Design review of a minibinder against a DUF3263 domain-containing protein

The target was the DUF3263 domain-containing protein from Actinotignum urinale, or possibly one domain of it.

Target sequence: MSEKKTEAWGRILNAAGAPLSDLDKEILNLEETWRKSFATKEHAIRSLGMIPTQYYIHLMNIVKNPRAELEYPEIVRRIRTLCEQRGRERR

Starting binder sequence: MERELLEQLISFAPSSRARRRARRAVRRFRRRKRGPSPRHSDEALARLAKRLFDSALAEILSA

Folding the sequences together gives this model.
Amino acid sequence: MSEKKTEAWGRILNAAGAPLSDLDKEILNLEETWRKSFATKEHAIRSLGMIPTQYYIHLMNIVKNPRAELEYPEIVRRIRTLCEQRGRERR
Amino acid sequence: MERELLEQLISFAPSSRARRRARRAVRRFRRRKRGPSPRHSDEALARLAKRLFDSALAEILSA
């Protein structure tokens, strides 16, 4: 039973898009947890060896990837919700 | 390299109007980057990149 569900889930994920890289997963984890370890988002981004522009390009590609929403629905939805709230406030 | 990355981030915005607004924001950032504080410039780049990300994604989601 669980083995067949795992295989079907694997087919759904593969059809949705390319697998998430280790860096993709680190970025998503950082989005949730950076306040625990870093005083600013900039310092957190530097801890991955990235500059801010590079980081947000990568994050955009993650959030647009349907596989990321399937594997990490809570994080991806939170990013989208916060983005819509910030967009409304700046209008 | 920074210029290329900023252009890539701008290109995510679906409409040409949004991309024009984003390019104006980048132009203003470049004028202010000529200031005497390099550390402030790095923080300003982070704020700009986040603003461009938020604006592009919000437009994508509202379509």

All structures and effects on binding described here were predicted by computation, and none was measured.

The first round put arginine in place of Ala56 in the binder's third helix, and by the model the variant was far less likely to bind. Alanine had only grazed the target's Met60, whereas arginine packed against it. In the binder's first helix, however, Leu5 lost the target's Ile51 and Thr53, and Leu6 also lost Thr53, although Leu9 gained it. The bulky side chain may have shifted how the helices sat. The starting design remained the template, the best design so far and the basis for the next edit.

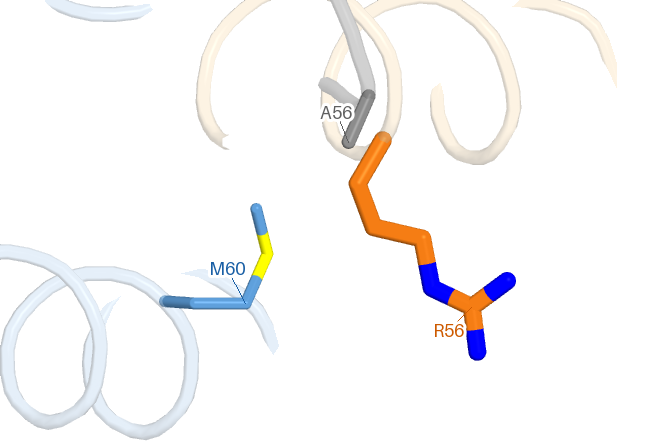
Arginine (orange) in place of the binder's Ala56 (gray), with the target's Met60 in blue. In every panel, a dashed line is a polar contact in that particular model; some don't hold up in repeat predictions, and the text doesn't count them.

Leucine in place of Glu43, in round two, left the modelled likelihood of binding about the same. This third-helix glutamate had lain near the target's Glu42, a like charge, and leucine only brushed that residue. Removing the apparent repulsion brought no clear benefit, and the edit was not kept.

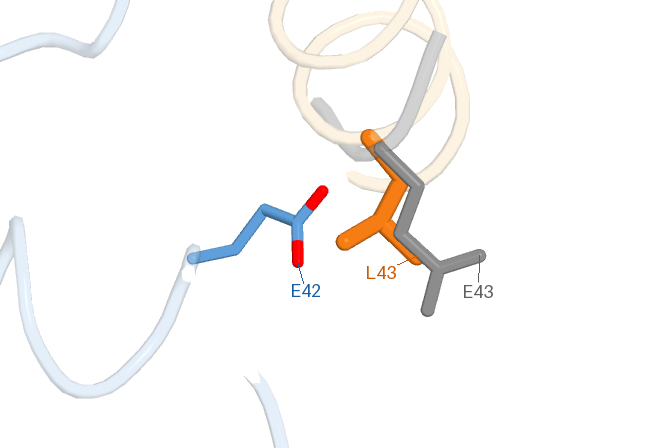
Leucine in place of the binder's Glu43, with the target's Glu42.

Round three tried lysine in place of Leu9, which made binding far less likely by the model. From the first helix, leucine had rested against the target's Tyr56 and Ile57. The variant could not be placed reliably, so its contacts were unknown, but burying a charge against those hydrophobic side chains was plausibly costly. The template kept Leu9.

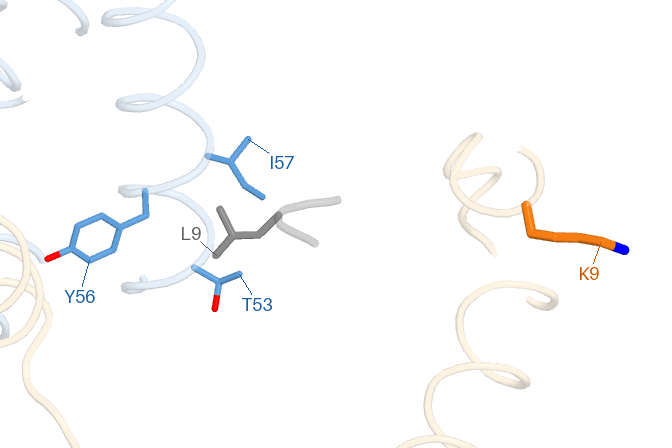
Lysine in place of the binder's Leu9, laid onto the template's pose, with the target's Thr53, Tyr56 and Ile57.

With serine in place of Met1, the design in round four was more likely to bind, according to the model. Neither residue, in the loop at the start of the binder, made steady contact with the target. The only new contact was between the binder's Leu5 and the target's Gln54, which did little to explain the gain. The Ser1 variant became the template.

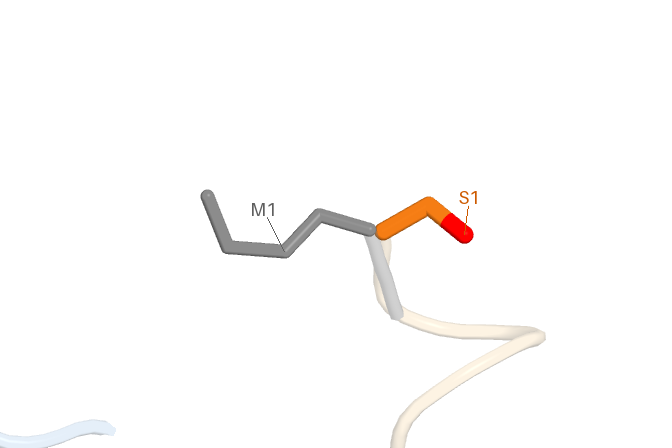
Serine in place of the binder's Met1, with no target residue near enough to draw.

Round five placed glutamate in place of Arg51 in the third helix, and predicted binding was about as likely as before. Arginine had sat close to the target's similarly charged Arg90, but glutamate formed no lasting contact there. The binder's Asp42 also stopped packing against the target's Glu42. Reversing the charge had created no salt bridge, and Arg51 stayed.

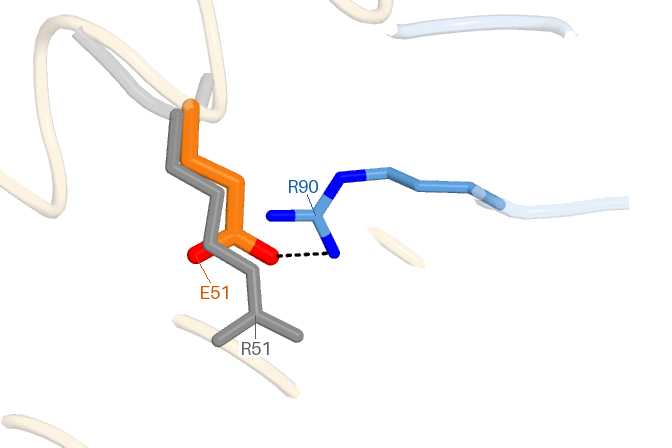
Glutamate in place of the binder's Arg51, with the target's Arg90.

In round six, leucine in place of Ile60 made no real difference to the computed likelihood of binding. Isoleucine, late in the third helix, had skimmed the target's Met60, and leucine skimmed both Met60 and Lys64. Such marginal contact probably left little to choose between the isomers, and the template was unchanged.

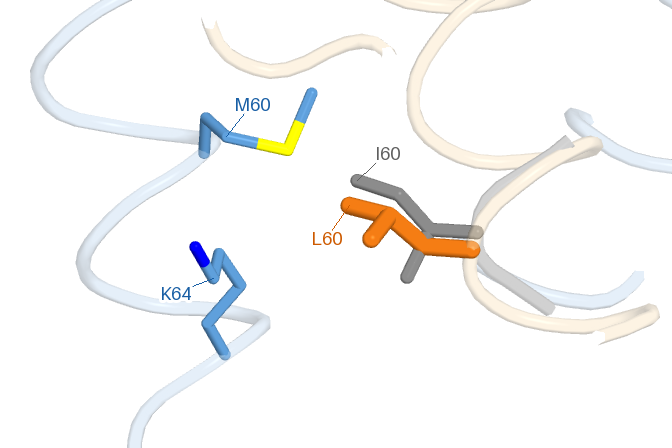
Leucine in place of the binder's Ile60, with the target's Met60 and Lys64.

Valine in place of Leu5 came in round seven, and the model judged it far less likely to bind. Leucine had reached from the first helix to the target's Ile51, Thr53, Gln54 and Ile57, of which valine kept only Thr53 and Ile57. The binder's Leu6, Asp42 and Leu45 lost their packing against the target's Thr53, Glu42 and Pro52 respectively, while its Leu9, Leu45 and Ala49 picked up Thr53. Valine is shorter than leucine and less suited to a helix, and either property could have unsettled the fit. The edit was dropped.

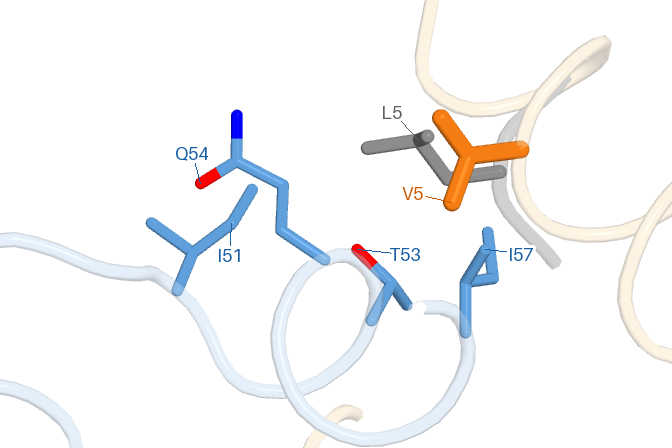
Valine in place of the binder's Leu5, with the target's Ile51, Thr53, Gln54 and Ile57.

Round eight introduced phenylalanine in place of Gln8, and binding became far less likely in the model. Glutamine, in the first helix, had lain against the target's Ile57. No dependable arrangement of the complex emerged for the variant, so contacts could not explain the loss, though the rigid ring may have been too large for the space. Gln8 was retained.

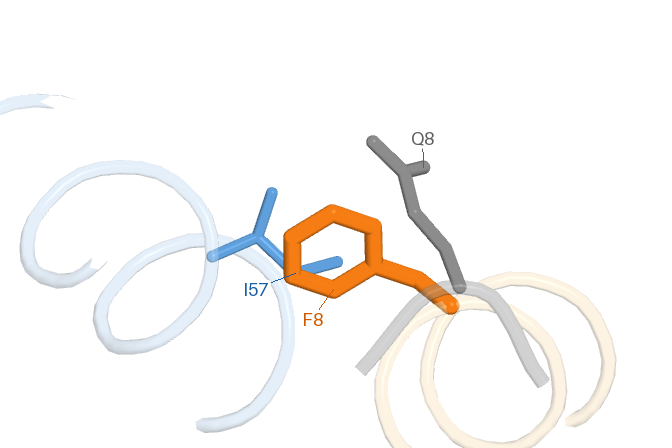
Phenylalanine in place of the binder's Gln8, laid onto the template's pose, with the target's Ile57.

Glutamate in place of Lys50, the edit of round nine, made the design more likely to bind by the model. Lysine had packed against the target's Tyr56 from the third helix, but held its positive charge near the target's Arg86. Glutamate kept that packing, hydrogen-bonded to Tyr56, lay against Arg86 and formed salt bridges with Arg86 and Arg90. The binder's Asp54 also gained a salt bridge to Arg90.

Farther off, the binder's Leu9 and Phe12 gained the target's Thr53 and Asn61 respectively, while its Leu5 and Leu61 lost the target's Gln54 and Glu84. The improvement most plausibly came from turning repulsion into attraction at a basic patch. Glu50 joined Ser1 in the template.

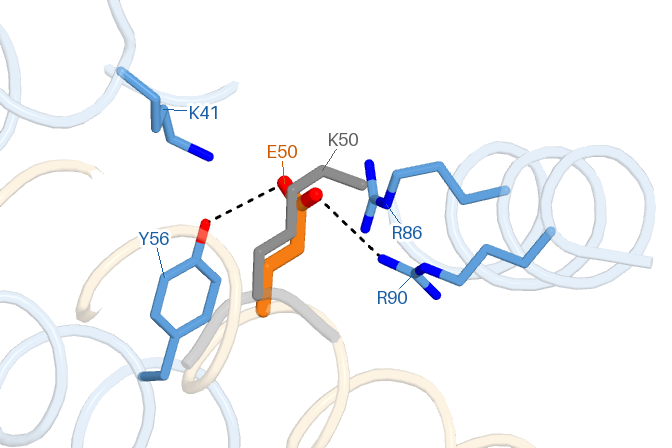
Glutamate in place of the binder's Lys50, with the target's Lys41, Tyr56, Arg86 and Arg90.

Round ten, with tyrosine in place of Leu45, gave a design that the model found about equally likely to bind. Tyrosine preserved this third-helix position's contact with the target's Pro52 and added packing and a hydrogen bond to Thr53. The binder's Ala49 also reached Thr53, but Leu5 and Leu9 left it, with Leu5 gaining the target's Gln54. These changes may have cancelled out, and the template stood.

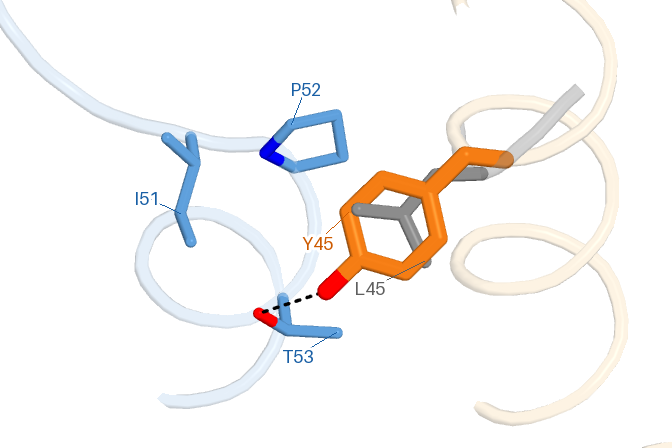
Tyrosine in place of the binder's Leu45, with the target's Ile51, Pro52 and Thr53.

Glutamate in place of Arg51 returned in round eleven, now beside Glu50, and the predicted chance of binding held level. Both old and new side chains leaned on the target's Arg90, with no salt bridge from the glutamate. The binder's Asp54 gained packing against Arg90, and its Leu9 lost the target's Thr53. Charge at position 51 seemed to matter little, and the edit was not adopted.

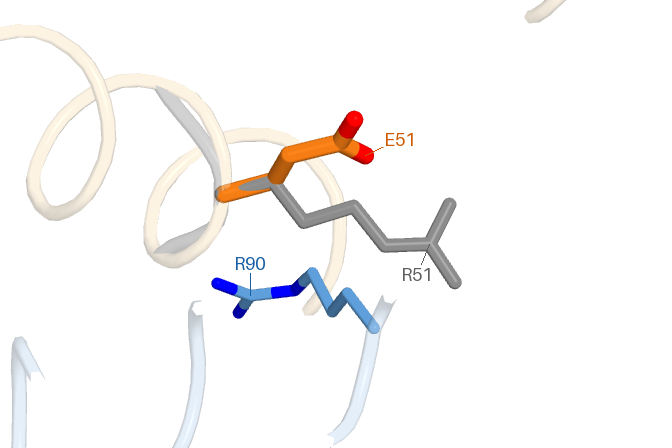
Glutamate in place of the binder's Arg51, shown with the target's Arg90.

In round twelve, glutamine in place of Leu5 left the design about as likely to bind as the template, by the model. Glutamine gave up the target's Ile51, kept Thr53 and Ile57, reached Gln54 and hydrogen-bonded to Thr53. The binder's Leu45 and Ala49 gained Thr53 too, while its Phe12 lost the target's Asn61 and Lys64. Because valine had also lost Ile51, side-chain length or compatibility with the helix probably mattered more than that contact. Leu5 stayed.

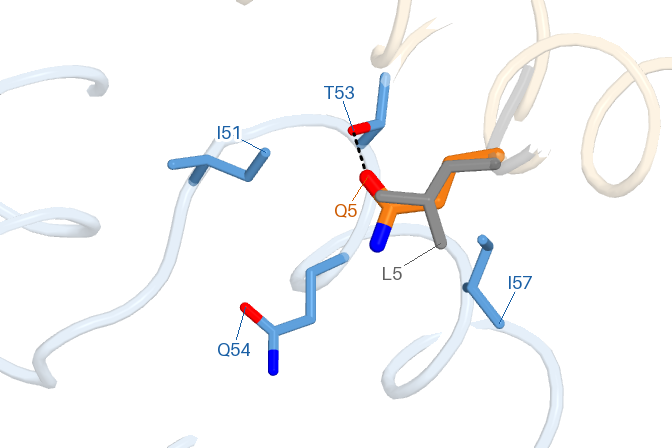
Glutamine in place of the binder's Leu5, with the target's Ile51, Thr53, Gln54 and Ile57.

Round thirteen put serine in place of Ala25, with no appreciable effect on the modelled likelihood of binding. This position lay in the second helix, where neither small side chain engaged the target steadily. The template remained as it was.

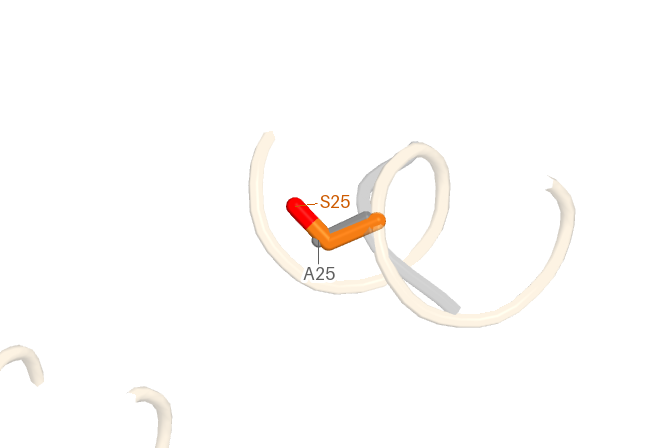
Serine in place of the binder's Ala25, with no target residue near enough to draw.

Leucine in place of Ala58 followed in round fourteen, and the model rated binding about equally likely. Alanine had scarcely reached the target's Cys83 from the third helix, while leucine packed against Cys83 and Glu84. Meanwhile the binder's Glu43 came near the like charge of the target's Glu42. The added packing brought no net benefit and was not carried forward.

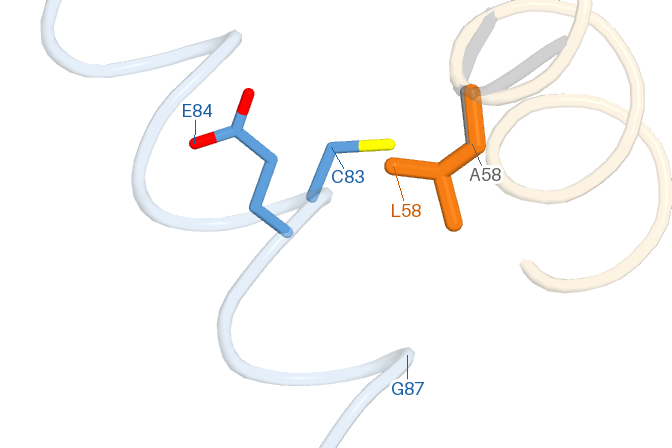
Leucine in place of the binder's Ala58, with the target's Cys83, Glu84 and Gly87.

With leucine in place of Glu50, the design in round fifteen was far less likely to bind by the model. Leucine still touched the target's Tyr56 but lost the hydrogen bond to it, the packing against Arg86 and the salt bridges to Arg86 and Arg90. The binder's Phe12, Leu45 and Arg51 also parted from the target's Lys64, Pro52 and Arg90 respectively. This suggested that glutamate's own polar interactions, beyond the mere removal of lysine's charge, underlay the earlier gain. The template kept Glu50.

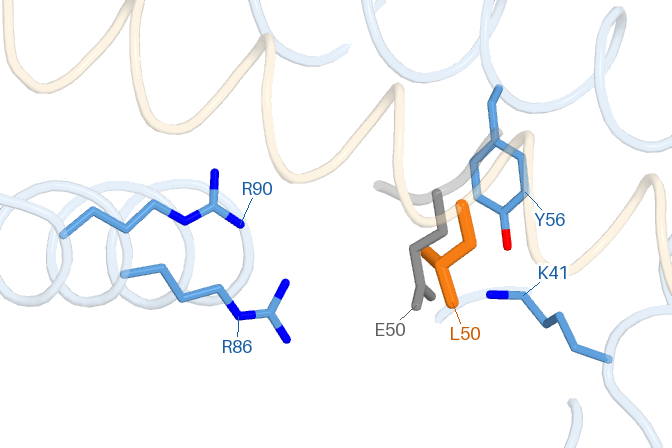
Leucine in place of the binder's Glu50, with the target's Lys41, Tyr56, Arg86 and Arg90.

Round sixteen tried methionine in place of Leu61, and the computed chance of binding was essentially unchanged. Leucine, near the end of the third helix, had rested on the target's Arg80, and the longer methionine reached Glu84 as well. Extra contact at this edge seemed to count for little, and Leu61 remained.

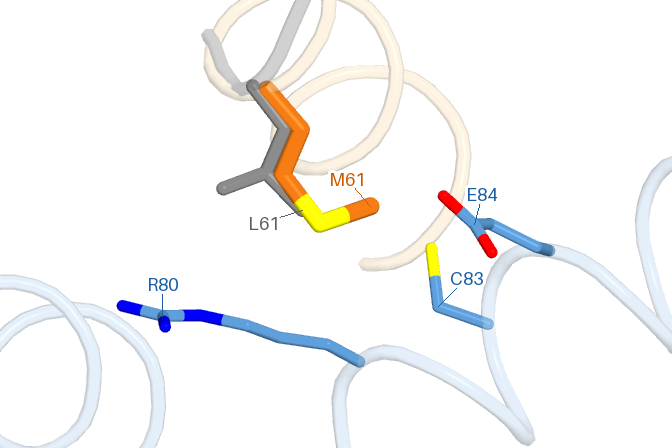
Methionine in place of the binder's Leu61, with the target's Arg80, Cys83 and Glu84.

Arginine in place of Glu43, in round seventeen, made binding neither clearly more nor less likely in the model. Where glutamate had hardly met the target's Glu42, arginine packed against it and formed a salt bridge. The binder's Asp42 no longer lay close to Glu42, and its Leu9 lost the target's Thr53. The better charge pairing gave no clear advantage, perhaps because water screened it, and the edit was set aside.

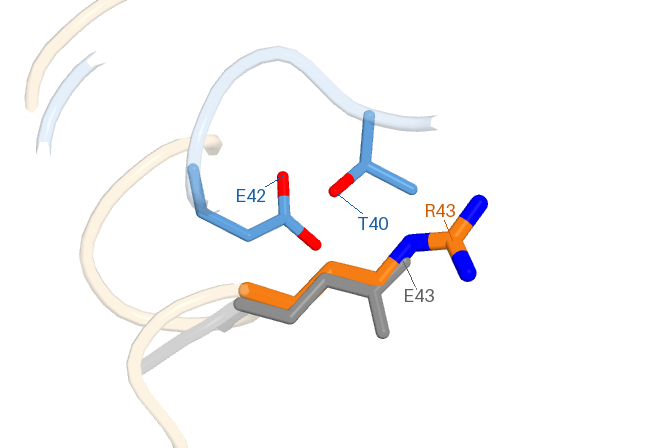
Arginine in place of the binder's Glu43, with the target's Thr40 and Glu42.

In round eighteen, asparagine in place of Glu43 left predicted binding about as likely as before. A backbone hydrogen bond to the target's Glu42 replaced glutamate's glancing contact. Acidic, hydrophobic, basic and neutral polar residues had now fared alike here, suggesting that this side chain contributed little. The template did not change.

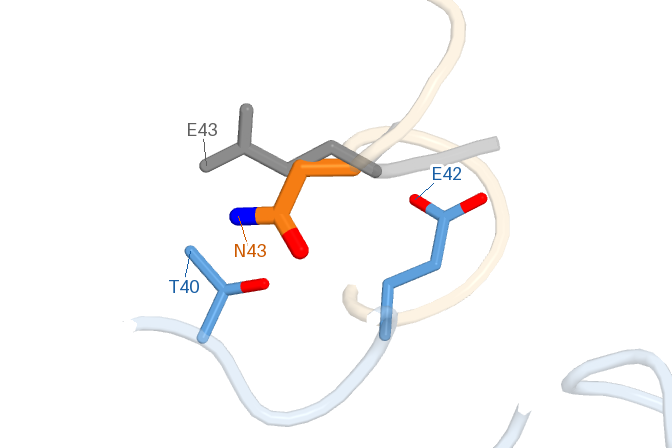
Asparagine in place of the binder's Glu43, with the target's Thr40 and Glu42.

Round nineteen put valine in place of Leu61, and by the model the design was about equally likely to bind. Valine held leucine's contact with the target's Arg80, although the binder's Leu9 lost the target's Thr53. Unlike position 5, this position tolerated the shorter side chain, but the edit was not kept.

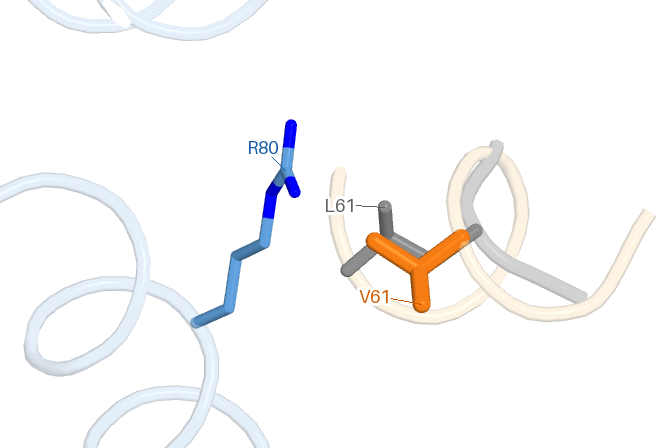
Valine in place of the binder's Leu61, with the target's Arg80.

The best design overall was the template from round nine, carrying serine in place of Met1 and glutamate in place of Lys50. By the model it was far more likely to bind than the starting design, and its interface was predicted with confidence.

Final binder sequence: SERELLEQLISFAPSSRARRRARRAVRRFRRRKRGPSPRHSDEALARLAERLFDSALAEILSA

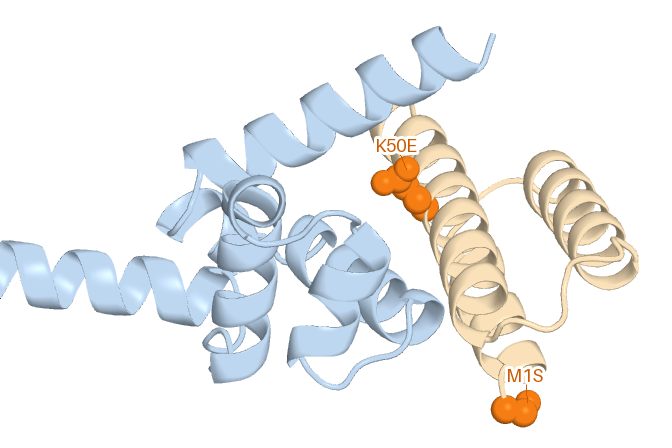
The final complex, with the target pale blue, the binder pale orange and the changed side chains, Ser1 and Glu50, as orange spheres.

The predictions favored a binder that covered the target's hydrophobic surface with its first and third helices. In the first, Leu5, Leu6, Gln8 and Leu9 gathered around the target's Thr53 and Ile57, and Phe12 spanned the target's Ile57, Met60, Asn61 and Lys64. In the third, Leu45, Ala46 and Ala49 covered the target's Pro52, Phe53 met the target's Tyr56, Leu59, Met60 and Ile79, and Leu57 met its Met60, Val63 and Cys83. Several of these, including Phe12, Phe53 and Leu57, were never edited, so their importance was inferred from contacts alone.

Beside that surface, the predictions favored glutamate at binder position 50, hydrogen-bonded to the target's Tyr56 and sharing the target's Arg86 and Arg90 with the binder's Asp54. They also favored leucine at position 9, a side chain with the reach of leucine or glutamine at position 5 and, for unclear reasons, serine at position 1. The residues to avoid, by the model, were valine at 5, phenylalanine at 8, lysine at 9, lysine or leucine at 50 and arginine at 56. Binder positions 25, 43, 45, 51, 58, 60 and 61 tolerated the edits tried, but even new contacts there did not make predicted binding clearly more likely.